Biochemist: The target is the probable cyclic pyranopterin monophosphate synthase from Aeropyrum pernix: MSGAGMVDITAKEPVRREAVASGFISLKRETVKAIREGRVEKGDVISVASVAAVLAVKETPRLIPLTHPIPIEKVEPEVRVRDDGVEVRVRVATTAKTGVEMEALAGVTAALLTVWDMVKSLEKDETGNYPDTVITGVKVEVKRKG

Our starting lead is an 88-residue minibinder: QTLEELEEEIAEDEGGQDAEKVKKMVRKLVYAVVVLRKEFKGMPFDDASPDNKDWIEALQRYAESQGVKISKKNIKKVIKMAIKLYNQ

Where do they meet?

Structural biologist: Binder helices 2 and 3 and their connecting loop cover a mostly helical site. Target Val48, Val51, Val54 and Leu55 form a hydrophobic patch, bordered by charged Lys42, Lys58, Glu59, Arg62 and Asp117. Every structure and outcome here is computed, not measured.

Biochemist: What happens if we mutate binder valine 35 to glutamate, phenylalanine 40 to histidine and aspartate 54 to isoleucine?

Structural biologist: Val35 rests on target Val48, Phe40 grazes target Thr114, and Asp54 meets target Lys58. The variant comes out far behind in the prediction, with no reliable placement. Burying a charge at 35 may contribute.

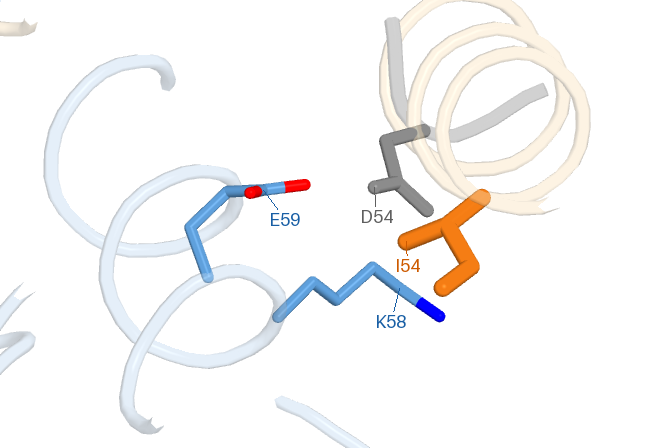
Aspartate 54 to isoleucine near target Lys58 and Glu59, with the old side chain gray, the new orange and target residues blue. Each close-up shows one of several predicted models, with close polar atoms joined by dashes; a bond that most other predictions lack is treated as absent in the text.

Biochemist: And glutamate 39 to asparagine, proline 44 to tyrosine and aspartate 46 to tyrosine?

Structural biologist: Glu39 and Asp46 form salt bridges with target Lys42 and Arg62 respectively; Pro44 skims target Glu59 and Arg62. The prediction is essentially unchanged, so the lead stays. Asn39 hydrogen-bonds to target Lys42, Tyr44 covers target Ala52, Leu55 and Ala56, and Tyr46 meets target Arg62. Added packing may offset the lost bridges.

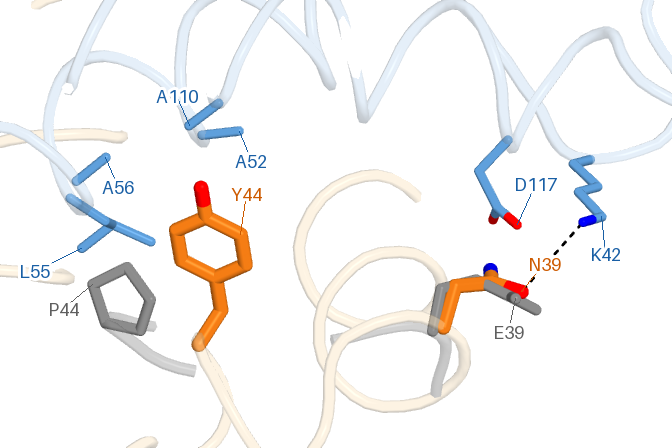
Proline 44 to tyrosine and glutamate 39 to asparagine, with target Lys42, Ala52, Leu55 and Ala56.

Biochemist: Proline 44 to aspartate, aspartate 54 to glutamate and tryptophan 55 to leucine?

Structural biologist: Pro44 and Asp54 sit near target Glu59, while Trp55 lies against target Leu55. This is expected to be a much weaker binder. No dependable pose emerges; extra negative charge near target Glu59 could be responsible.

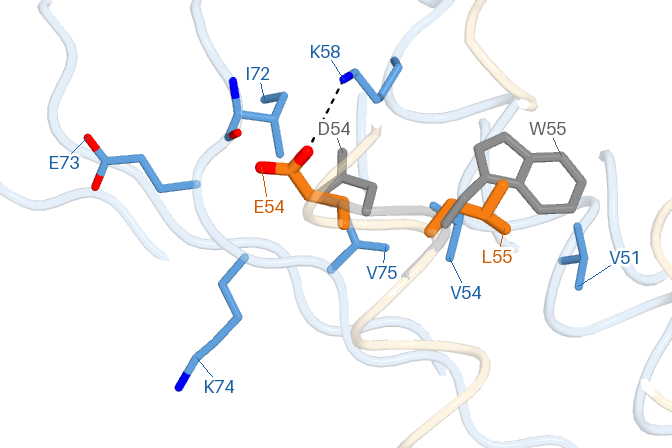
Aspartate 54 to glutamate and tryptophan 55 to leucine, with target Val51, Val54 and Lys58.

Biochemist: What about proline 44 to asparagine, glutamate 57 to glutamine and arginine 61 to leucine?

Structural biologist: Pro44 makes only glancing contact. On helix 3, Glu57 pairs with target Lys58, and Arg61 hydrogen-bonds to target Glu73's backbone. The variant roughly ties in silico and isn't kept. It docks differently, with Gln57 and Leu61 brushing target Lys42 and Gly43, so it says little about the original interface.

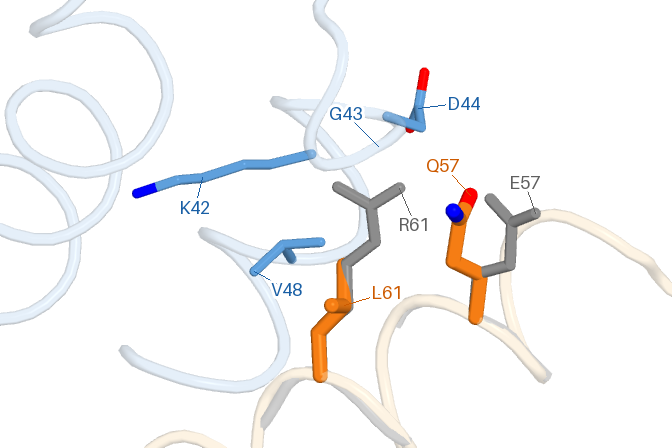
Arginine 61 to leucine and glutamate 57 to glutamine, with target Lys42, Gly43, Asp44 and Val48.

Biochemist: Leucine 36 to asparagine, alanine 58 to tyrosine, arginine 61 to tyrosine and tyrosine 62 to leucine?

Structural biologist: Leu36 touches target Val48 and Val51; Ala58, target Val54 and Leu55; Arg61, target Glu73; and Tyr62, target Ser47, Ser50 and Val51. The variant underperforms badly in silico, without a convincing pose. Polarity at 36 or crowding at 58 might disrupt the hydrophobic center.

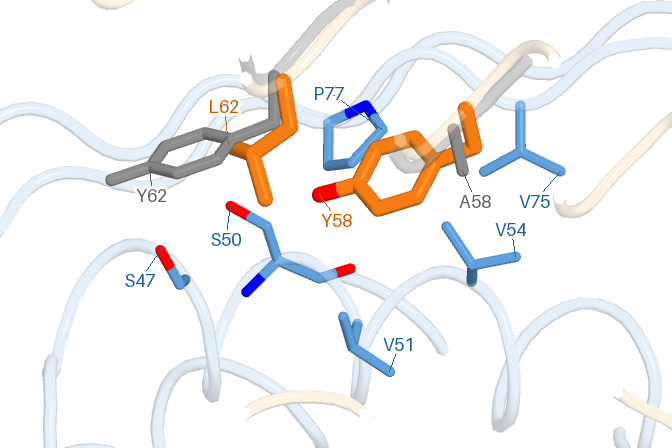
Alanine 58 to tyrosine and tyrosine 62 to leucine, with target Ser47, Ser50, Val51 and Val54.

Biochemist: Aspartate 46 to glutamate, aspartate 54 to glutamate and tryptophan 55 to leucine?

Structural biologist: The originals contact target Arg62, Lys58 and Leu55 respectively. The prediction puts this far behind, its placement uncertain. Both variants combining binder Glu54 and Leu55 fare poorly, casting suspicion on that pair without separating them.

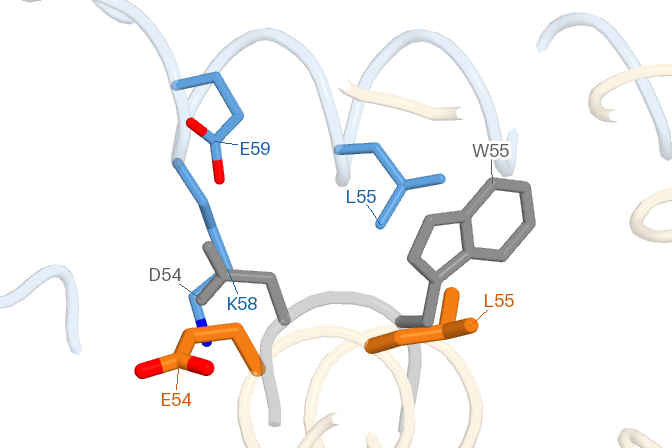
Aspartate 54 to glutamate and tryptophan 55 to leucine, with target Leu55, Lys58 and Glu59.

Biochemist: How about glutamate 39 to phenylalanine, phenylalanine 45 to valine and aspartate 46 to tryptophan?

Structural biologist: The acids pair with target Lys42 and Arg62, and Phe45 covers target Leu55 and Ala56. A weaker binder is expected. Phe39 reaches target Leu113, Thr114 and Asp117, Val45 meets target Arg62, and Trp46 takes over target Leu55. That packing apparently cannot replace the salt bridges and the Phe45 ring.

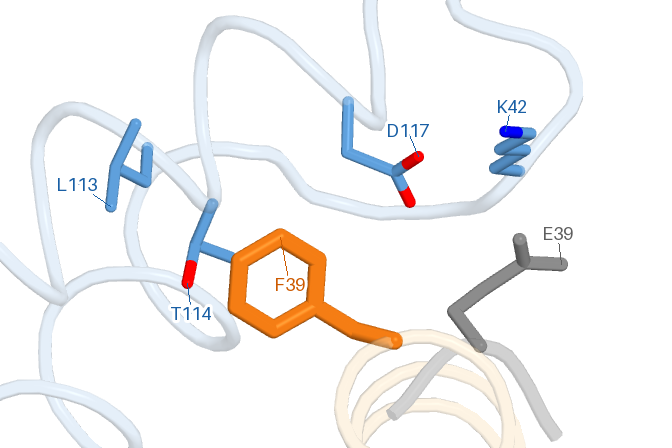
Glutamate 39 to phenylalanine, with target Lys42, Leu113, Thr114 and Asp117.

Biochemist: Leucine 36 to valine, proline 44 to phenylalanine and tyrosine 62 to asparagine?

Structural biologist: Leu36 and Tyr62 share target Val51, while Pro44 skims the charged rim. This comes out behind in the prediction. Phe44 meets target Ala56, Glu59 and Arg62, and Asn62 hydrogen-bonds to target Ser47. However, Val36 loses target Val48, and Asn62 loses target Ser50 and Val51, suggesting that thinner central packing outweighs those gains.

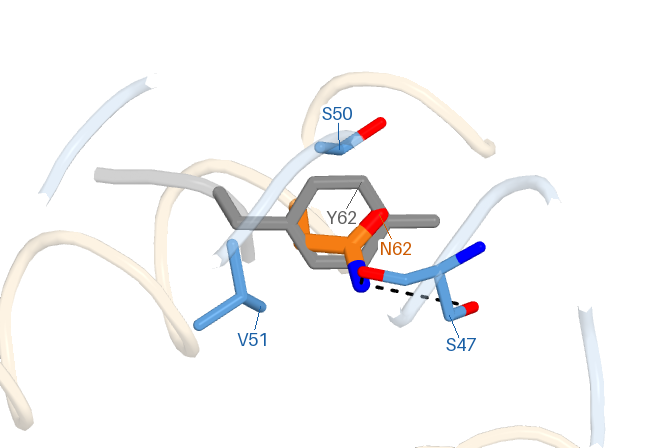
Tyrosine 62 to asparagine, with target Ser47, Ser50 and Val51.

Biochemist: And tyrosine 31 to asparagine, proline 44 to leucine and aspartate 46 to glutamate?

Structural biologist: Tyr31, on helix 2, has no steady partner; Pro44 grazes target Arg62, with which Asp46 pairs. The variant greatly outperforms the start in silico and becomes the current lead. Asn31 hydrogen-bonds to the target backbone at Lys42 and Asp44. Leu44 brushes target Leu63 and Ala110, and Glu46 makes a backbone hydrogen bond with target Glu59 despite their like charges. The new bonds may help, but no mutation earns individual credit.

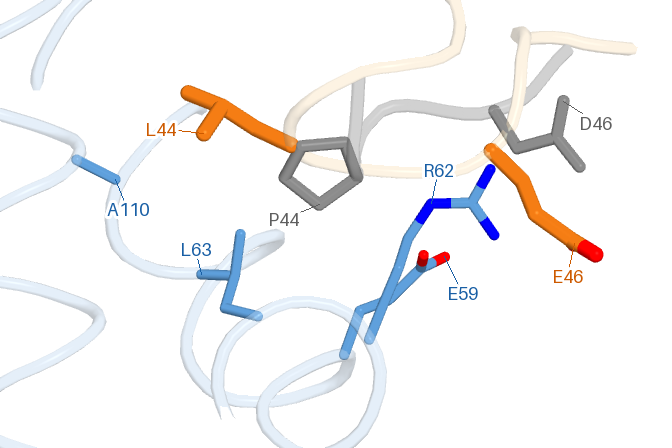
Proline 44 to leucine and aspartate 46 to glutamate, with target Glu59, Arg62, Leu63 and Ala110.

Biochemist: From there, glutamate 39 to arginine, phenylalanine 40 to glutamine and glutamate 46 to tyrosine?

Structural biologist: Glu39 pairs with target Lys42, Phe40 now rests on target Thr114 and Asp117, and Glu46 meets target Glu59. Predicted binding is weaker. Arg39 bridges to target Asp117 but approaches positive target Lys42 and Lys120, Gln40 disengages, and Tyr46 shifts to target Leu55. Repulsion and lost aromatic packing are plausible costs.

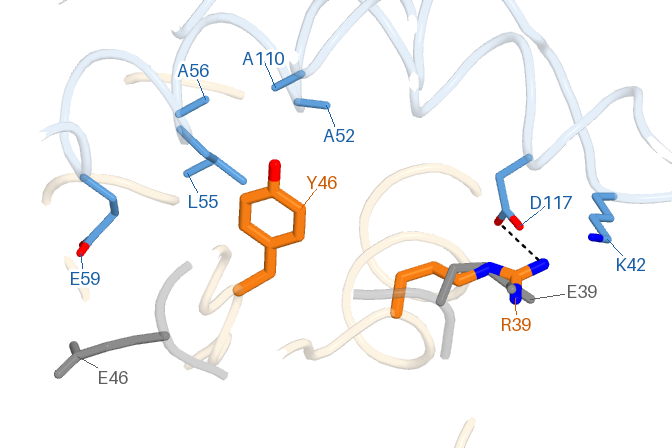
Glutamate 39 to arginine and glutamate 46 to tyrosine, with target Lys42, Leu55, Glu59 and Asp117.

Biochemist: Methionine 25 to isoleucine, arginine 37 to isoleucine, arginine 61 to methionine and isoleucine 70 to leucine?

Structural biologist: None steadily touches the target in the current lead. The variant edges ahead in the prediction, and all four carry forward. Of these, only Met61 engages, against target Val54, Lys58, Glu73 and Val75. An uncharged, flexible chain plausibly suits those valines and the lysine better, though its effect isn't isolated.

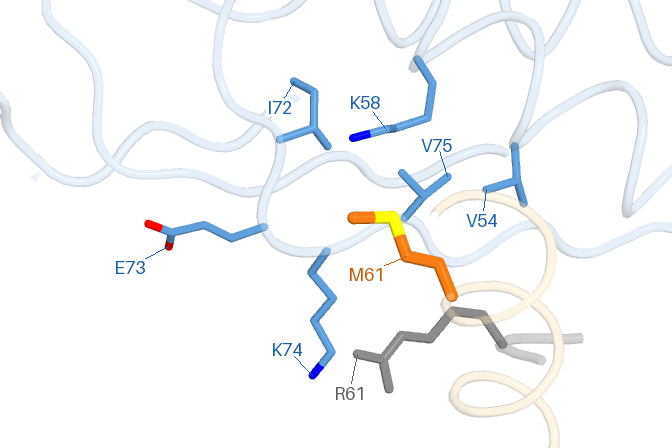
Arginine 61 to methionine, with target Val54, Lys58, Glu73 and Val75.

Biochemist: Lysine 41 to glycine, serine 49 to glycine, lysine 53 to glutamate and tryptophan 55 to leucine?

Structural biologist: Only Trp55 has a steady partner, target Leu55. This is expected to bind far more weakly. The new leucine keeps that contact, but Leu36 loses target Val48, and Phe45 loses target Ala52 and Ala56. The glycines may loosen the binder's loop.

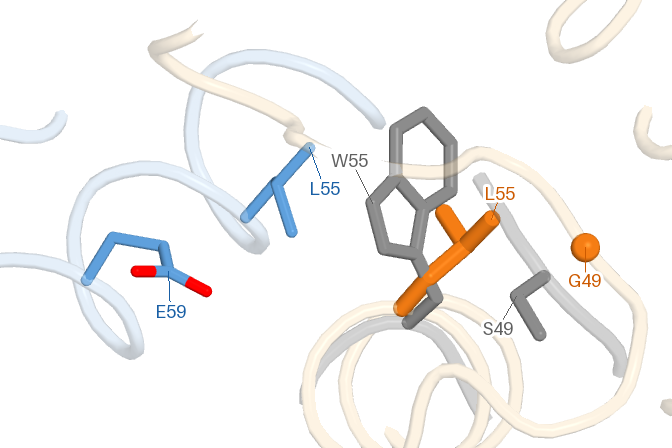
Tryptophan 55 to leucine and serine 49 to glycine, with target Leu55 and Glu59.

Biochemist: What of lysine 38 to glutamate, tryptophan 55 to leucine and valine 78 to isoleucine?

Structural biologist: Trp55 meets target Leu55; Lys38 and Val78, the latter on helix 4, lack steady contacts. The variant underperforms in silico. Binder Leu55 only grazes target Leu55, and Leu36 slips off target Val48 and Val51, suggesting looser central packing.

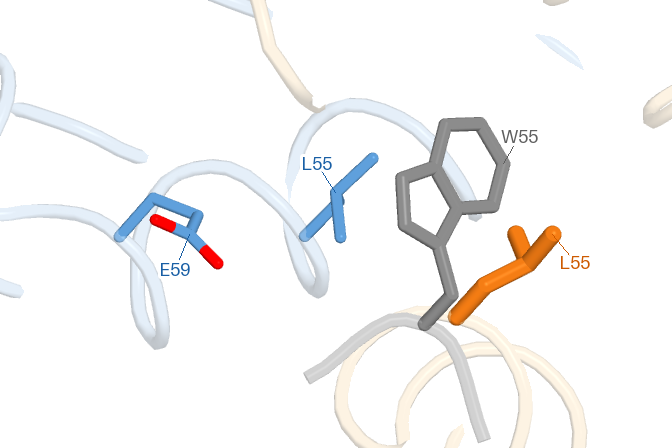
Tryptophan 55 to leucine, with target Leu55 and Glu59.

Biochemist: Alanine 48 to leucine, lysine 53 to glutamate and tryptophan 55 to leucine?

Structural biologist: Again, only Trp55 engages, at target Leu55. The prediction is about level, so the current lead stands. Binder Leu55 holds that contact and Leu48, in the loop, lightly joins it, perhaps compensating for the missing ring.

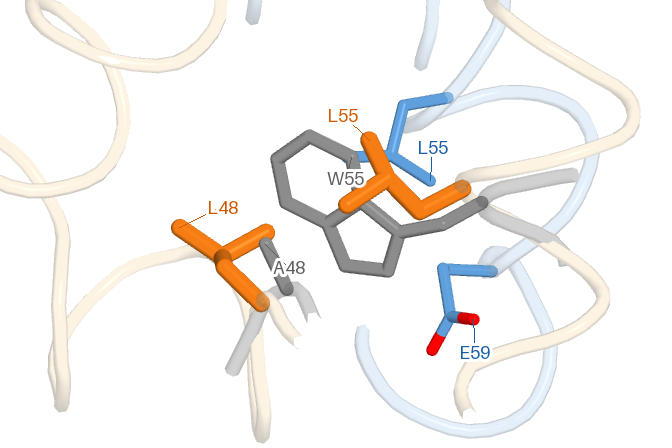
Tryptophan 55 to leucine and alanine 48 to leucine, with target Leu55 and Glu59.

Biochemist: Serine 49 to glycine, tryptophan 55 to leucine and valine 78 to isoleucine?

Structural biologist: Ser49 and Val78 lack steady partners, while Trp55 has target Leu55. This falls behind in the prediction. The leucine preserves that contact, but binder Lys28, Ala32 and Leu36 lose target Ser47, Val51 and Val48 respectively. Helix 2 may sit less snugly.

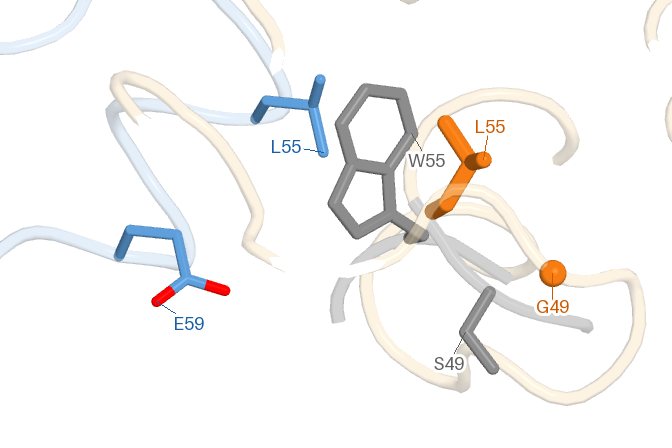
Tryptophan 55 to leucine and serine 49 to glycine, with target Leu55 and Glu59.

Biochemist: Lysine 38 to glutamate, alanine 48 to leucine and tryptophan 55 to leucine?

Structural biologist: Among these, just Trp55 touches the target, at Leu55. The variant slightly underperforms in silico. Both new leucines merely brush that residue, which may not quite replace the tryptophan.

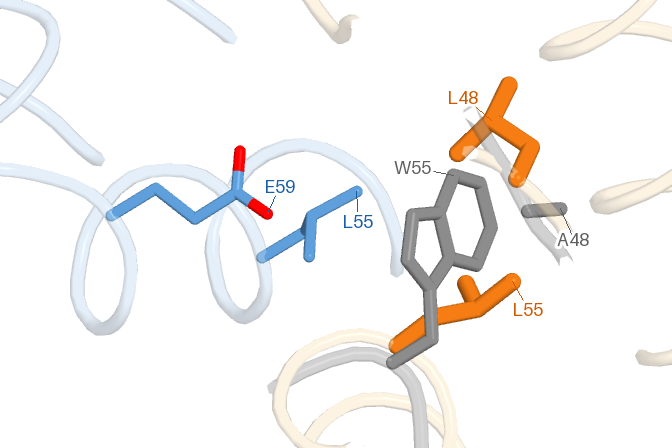
Tryptophan 55 to leucine and alanine 48 to leucine, with target Leu55 and Glu59.

Biochemist: Methionine 43 to phenylalanine, alanine 48 to leucine and tryptophan 55 to leucine?

Structural biologist: In the loop, Met43 grazes target Arg62 and Ala48 has no steady partner; Trp55 meets target Leu55. This comes out slightly ahead in the prediction and becomes the current lead. Binder Leu55 rests on target Leu55, Leu48 brushes it, and Leu44 gains a backbone hydrogen bond to target Arg62. Yet the level variant with Glu53 shares those features, and Phe43 makes no steady contact, so the contacts don't explain the gain.

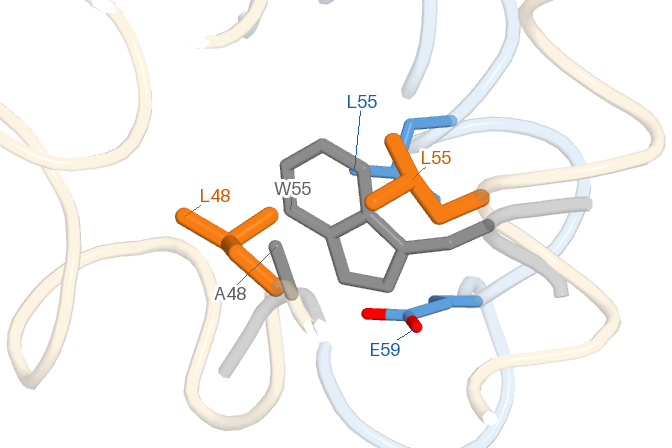
Tryptophan 55 to leucine and alanine 48 to leucine, with target Leu55 and Glu59.

Biochemist: Valine 35 to phenylalanine, leucine 36 to phenylalanine, phenylalanine 45 to tyrosine and glutamate 57 to tyrosine?

Structural biologist: Val35 touches target Val48 and Met118, Leu36 skims the hydrophobic patch, Phe45 covers target Ala52, Leu55 and Ala56, and Glu57 pairs with target Lys58. The expected result is a weaker binder. Phe35 adds target Lys42 and Thr114, Phe36 presses on the patch, and Tyr57 hydrogen-bonds to target Val75's backbone. But the salt bridge at 57 disappears, Tyr45 retains only target Leu55, and binder Ala32, Glu39 and Phe40 lose packing, possibly through crowding.

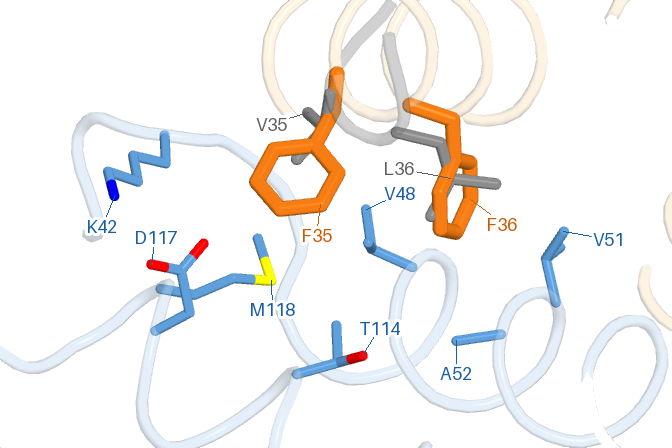
Valine 35 to phenylalanine and leucine 36 to phenylalanine, with target Lys42, Val48, Val51 and Met118.

Biochemist: Which design is best overall?

Structural biologist: The current lead, far ahead of the start in the prediction: QTLEELEEEIAEDEGGQDAEKVKKIVRKLVNAVVVLIKEFKGFLFEDLSPDNKDLIEALQMYAESQGVKLSKKNIKKVIKMAIKLYNQ

It carries Ile25, Asn31, Ile37, Phe43, Leu44, Glu46, Leu48, Leu55, Met61 and Leu70.

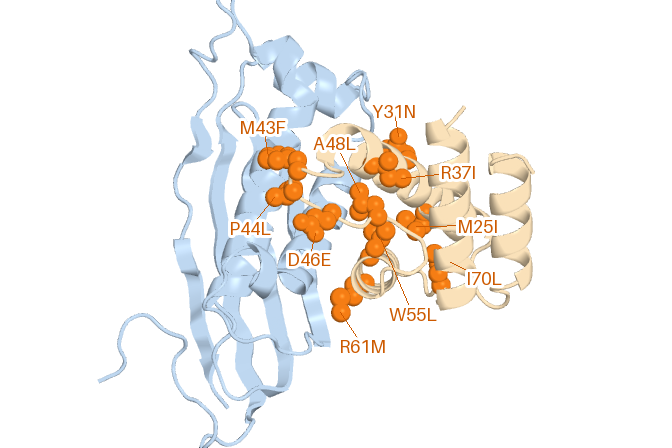
The final complex, with the target pale blue, the binder pale orange and side chains differing from the start as orange spheres.

Biochemist: So what does this target want from a binder?

Structural biologist: The predictions favor small or medium hydrophobic side chains over its central patch: binder Ala32, Val35, Ala58 and Leu59, with Met61 reaching target Val75. They favor keeping aromatic Phe40 against target Thr114, Phe45 against target Leu55, and Tyr62 against target Ser47 and Val51. At the rim, Glu39 and Glu57 complement target Lys42 and Lys58. The largest computed gain comes with binder Asn31, Leu44 and Glu46 together, and leucine at 55 keeps pace with tryptophan only in variants that also carry Leu48.

The predictions disfavor variants that put polar groups or several bulky rings over the patch, shrink binder Phe45 or Tyr62, reverse the charge at 39, or add glycines to the loop. Because the mutations come in groups, each of these positional preferences remains an inference.